# Redesigning a minibinder against a DUF2478 domain-containing protein

The target is a DUF2478 domain-containing protein from Paracoccaceae.

Target sequence: MLGYIIAEAGADRCLADLARRLDDAGIAFAGAIQRNTARSDGQPDDMDLRVIGTDRVIRISQSLGPGSAGCRLNAASLEEAAGLVAAALDTGAPRVLLLNRFGRQEAEGRGFRPLIGRALGEGVAVLTAVGAEYAEAFHAFAGDMGECLPADAARLFDWCREAVAVTPD

Starting binder: SRAYRILRRAMRERRRLTPEEKAAVEAEPGDPARRRLLRLLVQAKDPESGLRRFLFEQFEELRRRRR

Computed backbone of the complex, before any changes:
């Protein structure tokens, strides 16, 4: 099962709340939770990933210096996070893969995108967030397999329980 | 295998499986991992999806390792 929410304000908090519910229920899961931090210099937010099941926090944003119009994604850092998530999947324990975003790297066939197909093929349910900017690329990838879900941690938790219940070990 | 030939043709022709083709693919025997991939490939209705292509590549790799 492949599910997604719209990546609007509060999406990162919603997924973090879901992760806490999965932990409390003893449902094994892998993935990454995003936390953004506003910058005092008016530049785009710092973006960090906490890799589930580890103590690793990986900065995936990078500053291009004063006067730059934007913050660029650090592709190498995202690939490092993807490698850690892949290692967690290698254990065979996760029932759910929780991915903070389907973004630019995923739209280009990198980042977490290979893990989505892998997890589904191994019987692991996948849940991610998709922003409007990458929605076309997400649908080109997922086709009709993706299910849009409300950004509500209780509803997402129920979806995860159902997905685990219908996926035999 | 028959499932492989059916899927390869459908992928090459960028089309949905017919009901007869779905039944043939779903009927293929195999271990749980192989059967899971076949069920996903039957479920993936969009012939242009990148996920459908990725799942077919996984099935090809599994088939090669078992030959």

Every structure and outcome here was computed, and none was measured in an assay.

## Helix 4 and the hydrophobic contacts

Trial 1 changed the binder by Ala44Lys/Leu51Thr/Leu55Gln, and it scored far below the starting design, which remained the incumbent. All three original residues had rested against the target's Met145. Leu51, in binder helix 4, also reached the target's Leu120, Phe141 and Ala142, and its backbone hydrogen-bonded to that of Phe141. The variant could not be placed reliably on the target. Polar side chains probably suited this greasy patch poorly, though the blame could not be divided among them.

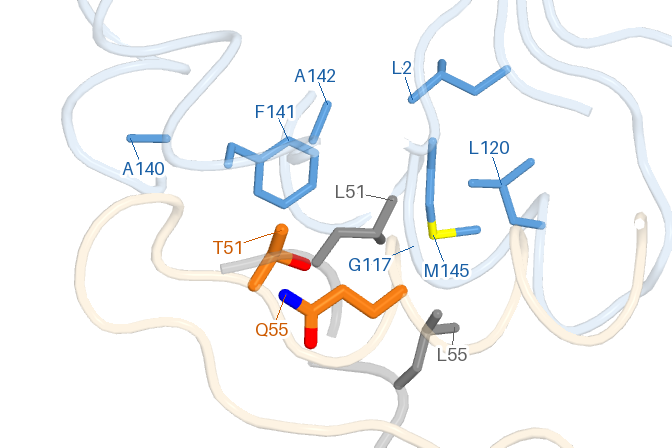
Leu51Thr and Leu55Gln laid onto the earlier pose near target Leu120, Phe141 and Met145, with old side chains gray, new ones orange and target residues blue. Throughout, dashed lines are the polar contacts of just the one model drawn; the description keeps to bonds found in a majority of the models.

In trial 2, Phe59Tyr improved predicted binding and was carried forward. The change added a hydroxyl to a ring in helix 4, but neither residue kept a consistent contact with the target, so the contacts did not explain the gain.

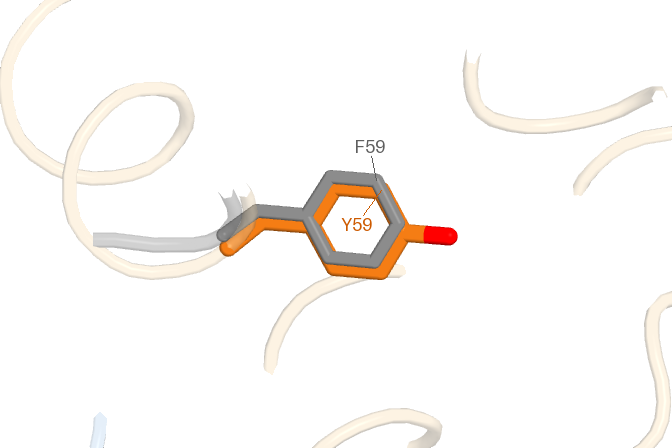
Phe59Tyr, with no target residue near enough to be drawn.

Trial 3, Leu40Pro/Phe54Trp, was strongly disfavored by the calculation. The binder's Leu40, in helix 3, had leaned on the target's Leu120, while Phe54 lay against the target's Pro114 and Gly117. No dependable binding arrangement emerged. Proline lacks the amide hydrogen that a helix uses, and tryptophan needs more room than phenylalanine, so either could have been responsible.

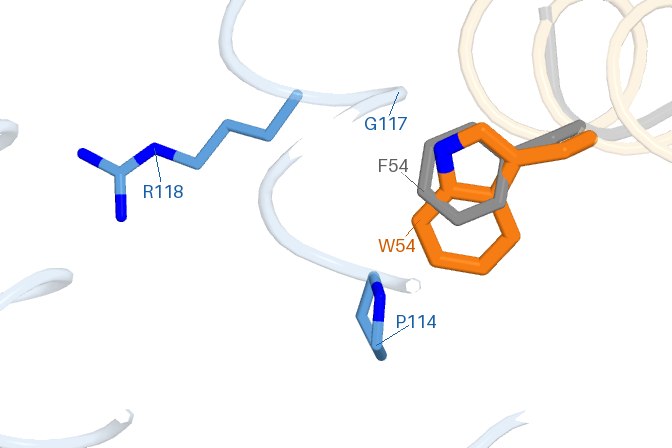
Phe54Trp beside target Pro114, Gly117 and Arg118.

Gly30Pro/Phe54Val/Gln58Lys, in trial 4, scored below the incumbent. Gly30 sat in a binder loop with no regular target contact, Phe54 covered the target's Pro114 and Gly117, and Gln58 grazed Gly117, Arg118 and Gly121. The variant's position on the target was uncertain. Lysine may have been unwelcome near the positive Arg118, and valine is a poor helix former, but neither was tested alone.

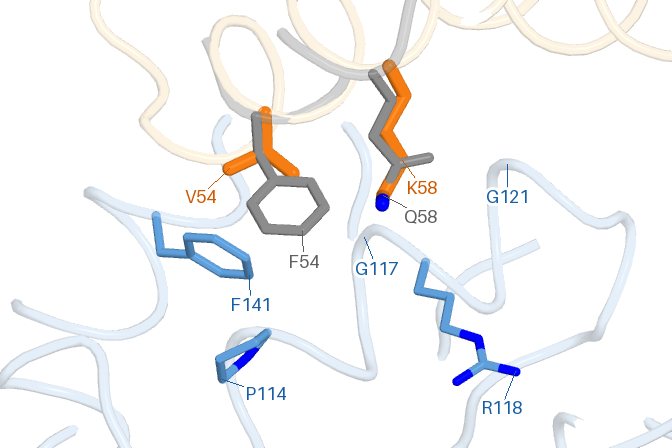
Phe54Val and Gln58Lys near target Pro114, Gly117, Arg118 and Gly121.

## Around the target's Phe141

Predicted binding was sharply reduced in trial 5, by Leu40Asn/Ser49Tyr/Leu51Tyr. In the incumbent, the binder's Ser49, in the loop before helix 4, hydrogen-bonded to the backbone of the target's Phe141, and both leucines touched the target's Leu120. The variant had no credible docked structure. Plausibly, asparagine gave up a hydrophobic contact while the tyrosines crowded a place suited to smaller residues.

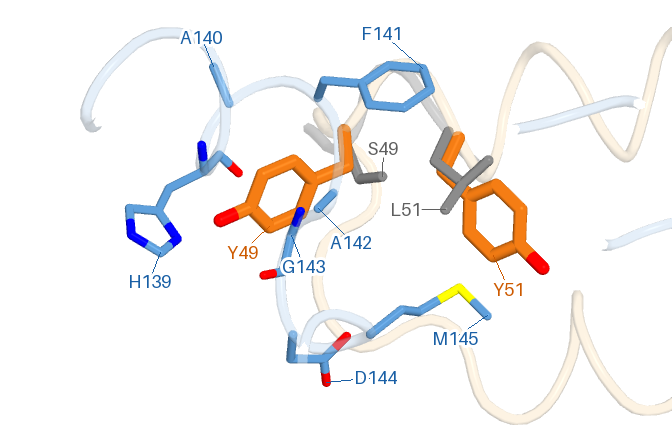
Leu51Tyr and Ser49Tyr laid onto the earlier pose, beside the target stretch from His139 to Met145.

Trial 6 tried Ser49Val/Leu51Phe/Gln58Glu, which also scored far below the incumbent and left the placement unresolved. Valine had no hydroxyl to continue Ser49's bond to the target's Phe141, and glutamate put a charge where Gln58 had skimmed the target. Phenylalanine kept position 51 hydrophobic but put a rigid ring where leucine had fitted among the target's Leu120, Phe141 and Met145. Shape may therefore have mattered there, although the other changes clouded that reading.

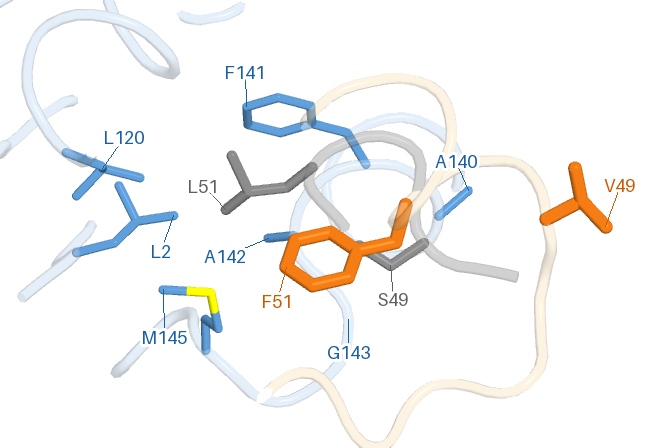
Leu51Phe and Ser49Val near target Leu120, Phe141, Ala142 and Met145.

## Helix 3 and the Gly117 to Gly123 stretch

The calculation strongly disfavored Arg36Tyr, the sole change in trial 7. The binder's Arg36 had lain along the target's Glu122 and Gly123, and with tyrosine no trustworthy complex was predicted. A long, flexible, positive side chain seemed to suit this spot beside an acidic residue, though no salt bridge had been seen.

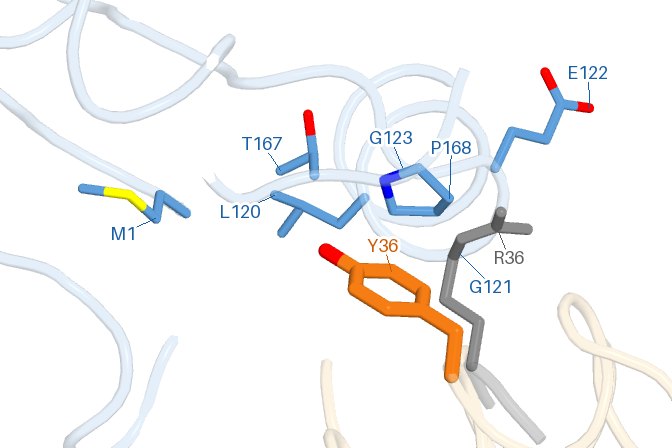
Arg36Tyr near target Gly121, Glu122 and Gly123.

In trial 8, Leu37Ile/Arg67Gln scored above the incumbent and replaced it. Isoleucine sat against the target's Gly121 just as leucine had, and residue 67, at the binder's C-terminus, made no lasting target contact in either form. The contacts offered no reason for the gain and no way to assign it.

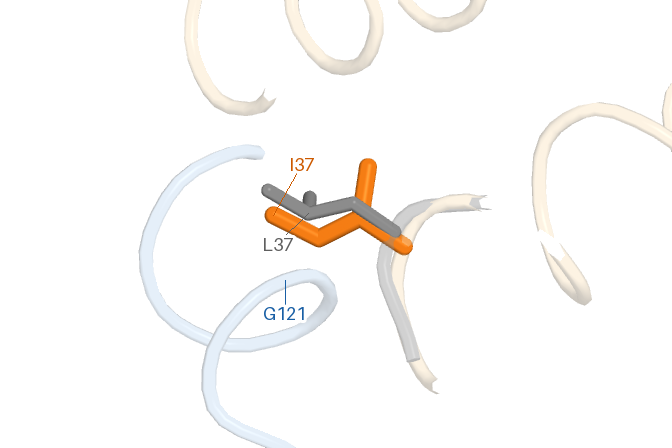
Leu37Ile beside target Gly121.

Trial 9, Gln43Arg/Phe54Ala, was favored by the calculation, and both changes were kept. At the end of binder helix 3, Arg43 only brushed the target's Asp144, as glutamine had. Alanine gave up the ring's contacts with the target's Pro114, Gly117 and Arg118, while the binder's Gln58 gained a hydrogen bond to the backbone of Gly117.

Removing the ring may have let Gln58, a helical turn away, settle closer, and arginine may have suited the nearby negative charge. Neither change was isolated, but the ring's contacts were evidently dispensable in this design.

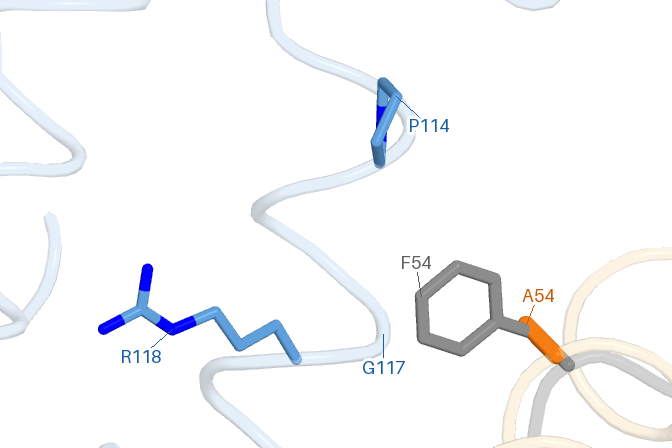
Phe54Ala beside target Pro114, Gly117 and Arg118.

With Gln58Thr alone, in trial 10, predicted binding was greatly reduced. The hydrogen bond to the target's Gly117 backbone disappeared, and threonine made only glancing contact with Gly117, Arg118 and Gly121. Glycine leaves the neighboring backbone exposed, and glutamine apparently had the length and the amide group to use it. Threonine, though also polar, was probably too short.

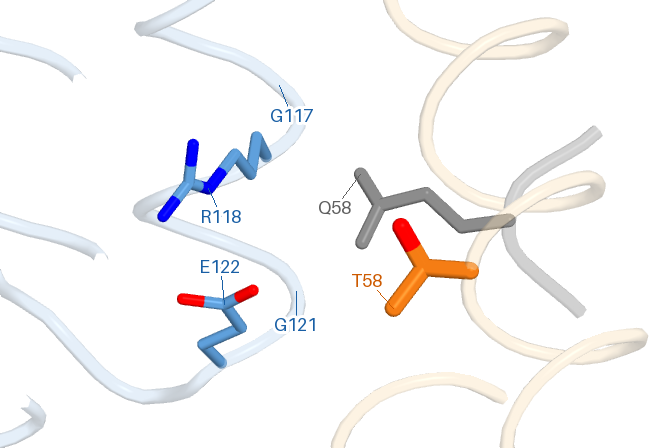
Gln58Thr near target Gly117, Arg118, Gly121 and Glu122.

## Helix 1 and the C-terminus

Trial 11, Met11Leu/Gln67Arg, scored below the incumbent and was dropped. Neither position 11, in binder helix 1, nor position 67 engaged the target steadily before or after, so the contacts left the loss unexplained. Restoring Arg67 undid part of trial 8, which hinted that glutamine was preferable there, but each of those trials included another change.

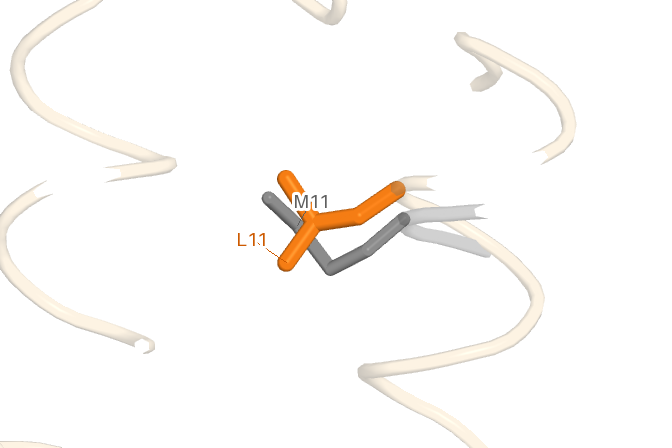
Met11Leu, with no target residue within drawing range.

## The Phe141 to Met145 stretch and its surroundings

In trial 12, Arg43His/Leu51Trp was heavily disfavored. Histidine shortened the binder side chain that brushed the target's Asp144 and removed most of its charge. Tryptophan brought a double ring to the site where Leu51 met the target's Leu120, Phe141, Ala142 and Met145. The variant could not be positioned with confidence.

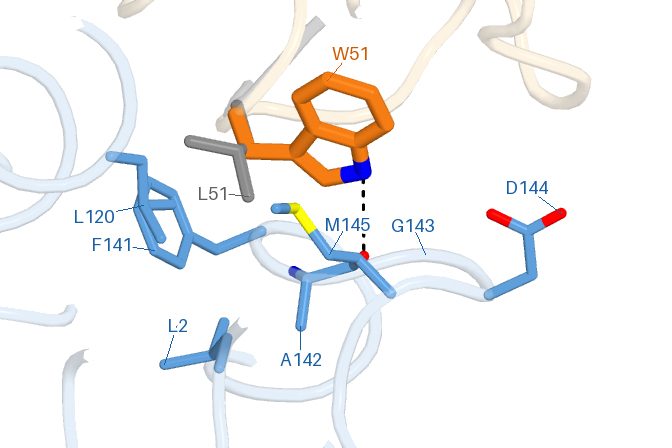
Leu51Trp among target Leu2, Leu120, Phe141 and Met145.

Trial 13 made Leu51Trp by itself, and it too scored far below the incumbent, again without a reliable complex. Tryptophan was thus enough to cause a large loss with Arg43 intact. The likeliest reading was that the ring could not fit where leucine had nestled while keeping the backbone hydrogen bond to the target's Phe141.

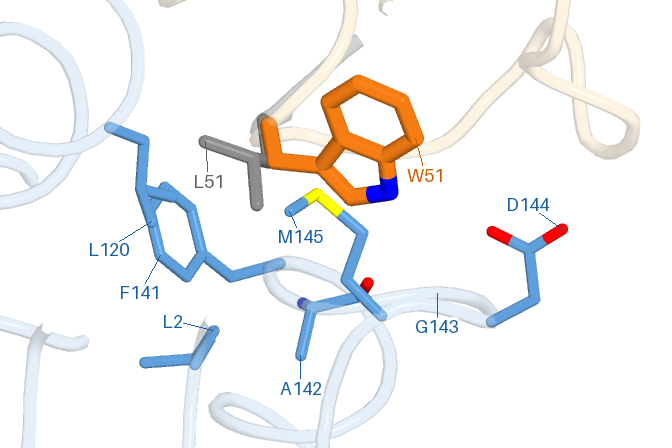
Leu51Trp as a single change, near target Leu120, Phe141, Ala142 and Met145.

Arg34Glu/Lys45Gln/Gly50Pro improved predicted binding in trial 14 and became the incumbent. Position 34, in binder helix 3, had no persistent target contact either way. Lys45 had lain against the target's Asp144 and bonded to it through the backbone, whereas Gln45 hardly reached it. At the start of helix 4, Gly50's backbone bonds to the target's Ala140 and Phe141 gave way to a proline ring resting on Phe141.

Elsewhere, the binder's Arg16 formed a salt bridge with Asp144, Arg43 settled against Met145 while Leu40 lost touch with it, and Ser49's bond to Phe141, which had lapsed, returned. Proline often suits the start of a helix and may have steadied this region, but the credit belonged to the set as a whole.

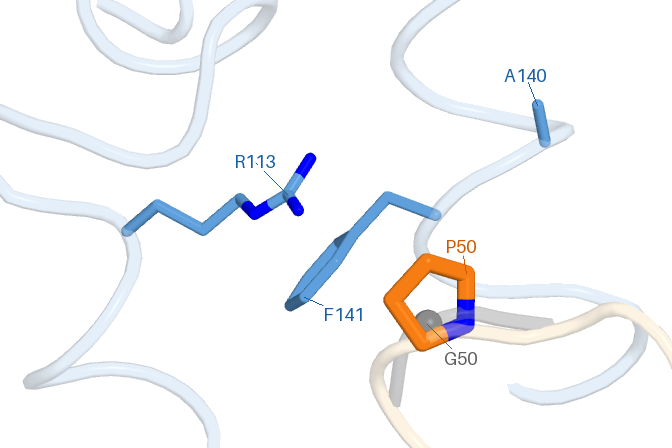
Gly50Pro beside target Arg113, Ala140 and Phe141.

Trial 15, Glu28Ala/Ile37Leu, scored above the incumbent and was adopted. Position 28, in a binder loop, held no regular contact before or after, and the restored Leu37 met the target's Gly121 as isoleucine had. The contacts did not account for the gain. Both isomers had now appeared in favored variants, so no clear preference emerged at position 37.

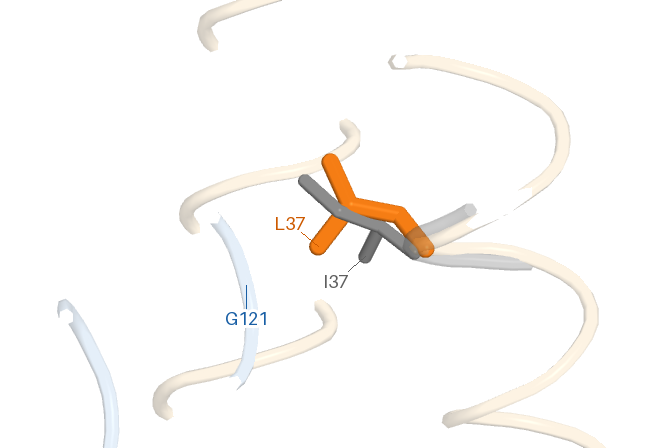
Ile37Leu next to target Gly121.

In trial 16, Arg36Asn/Arg43Met/Ser49Phe reduced predicted binding by a wide margin. Asn36 traded arginine's contact with the target's Glu122 and Gly123 for hydrogen bonding to the backbone of Leu120 and Gly121. Met43 left the target's Met145 and barely reached Asp144. Phe49 replaced serine's hydrogen bond with contact along Phe141, Ala142, Gly143 and Met145, and the binder's Leu40 and Leu55 came against Met145.

New contacts were therefore no guarantee of a better design. Losing two positive charges near acidic target residues, along with the serine bond, may have outweighed them.

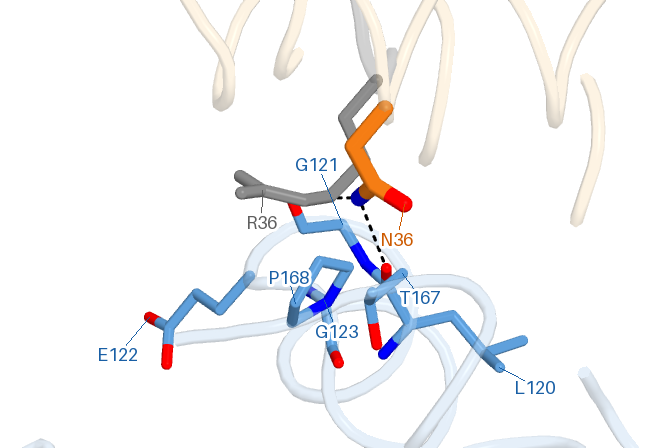
Arg36Asn near target Leu120, Gly121, Glu122 and Gly123.

Trial 17, Gln45His/Leu51Ile, was strongly disfavored by the calculation. Where the binder's Gln45 no longer had a steady contact, histidine lay against the target's Asp144 and bonded to it through the backbone. Ile51 kept the backbone bond to Phe141 and touched Phe141 and Ala142, but lost Leu120 and Met145. The binder's Ser49 also lost its hydrogen bond. Isoleucine branches closer to the backbone than leucine and may have been unable to span the patch, though histidine's part could not be excluded.

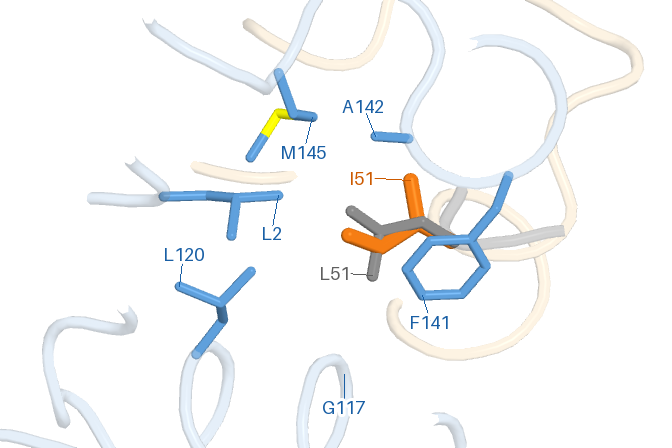
Leu51Ile among target Leu120, Phe141, Ala142 and Met145.

## The interface as a whole

The best design came from trial 15. It scored far above the start, with a confidently predicted interface, and carried Glu28Ala/Arg34Glu/Gln43Arg/Lys45Gln/Gly50Pro/Phe54Ala/Phe59Tyr/Arg67Gln.

Final binder: SRAYRILRRAMRERRRLTPEEKAAVEAAPGDPAERRLLRLLVRAQDPESPLRRALFEQYEELRRRRQ

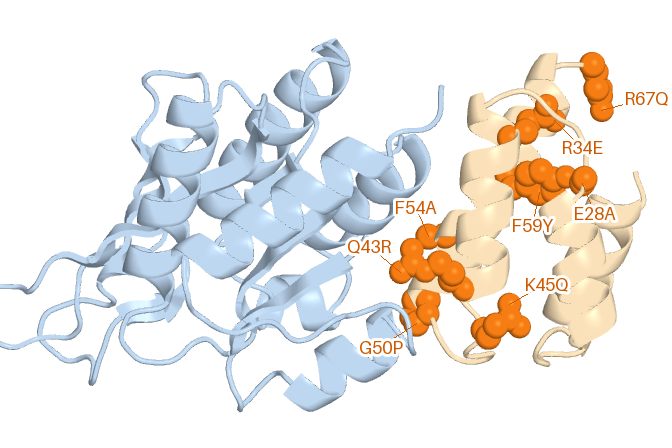
The final complex, with the target pale blue, the binder pale orange and side chains that differ from the start as orange spheres.

The predictions favored a binder that placed leucine at position 51, spanning the target's Leu120, Phe141, Ala142 and Met145 while bonding to the Phe141 backbone. Every variant that replaced it scored far lower, although only tryptophan was tested alone. Around it, the best design had hydrophobic Leu37 on the target's Gly121, Leu40 on Leu120, Ala44 on Met145 and Pro50 on Phe141.

The calculation also favored polar side chains of the right length to meet the target's backbone: a long glutamine at binder position 58 for Gly117, and, less certainly, a small serine at 49 for Phe141. Arginine was preferred at 36, beside the target's Glu122 and Gly123. The binder's Arg16 paired with Asp144, Arg43 lay on Met145 and Asp46 met Gly143, though none of these was tested alone. A small alanine sufficed at 54.

The clearest things to avoid, according to the predictions, were tryptophan at 51, tyrosine at 36 and threonine at 58. Combined changes also argued against other rings, polar residues or isoleucine at 51, proline or asparagine at 40, and larger side chains at 49.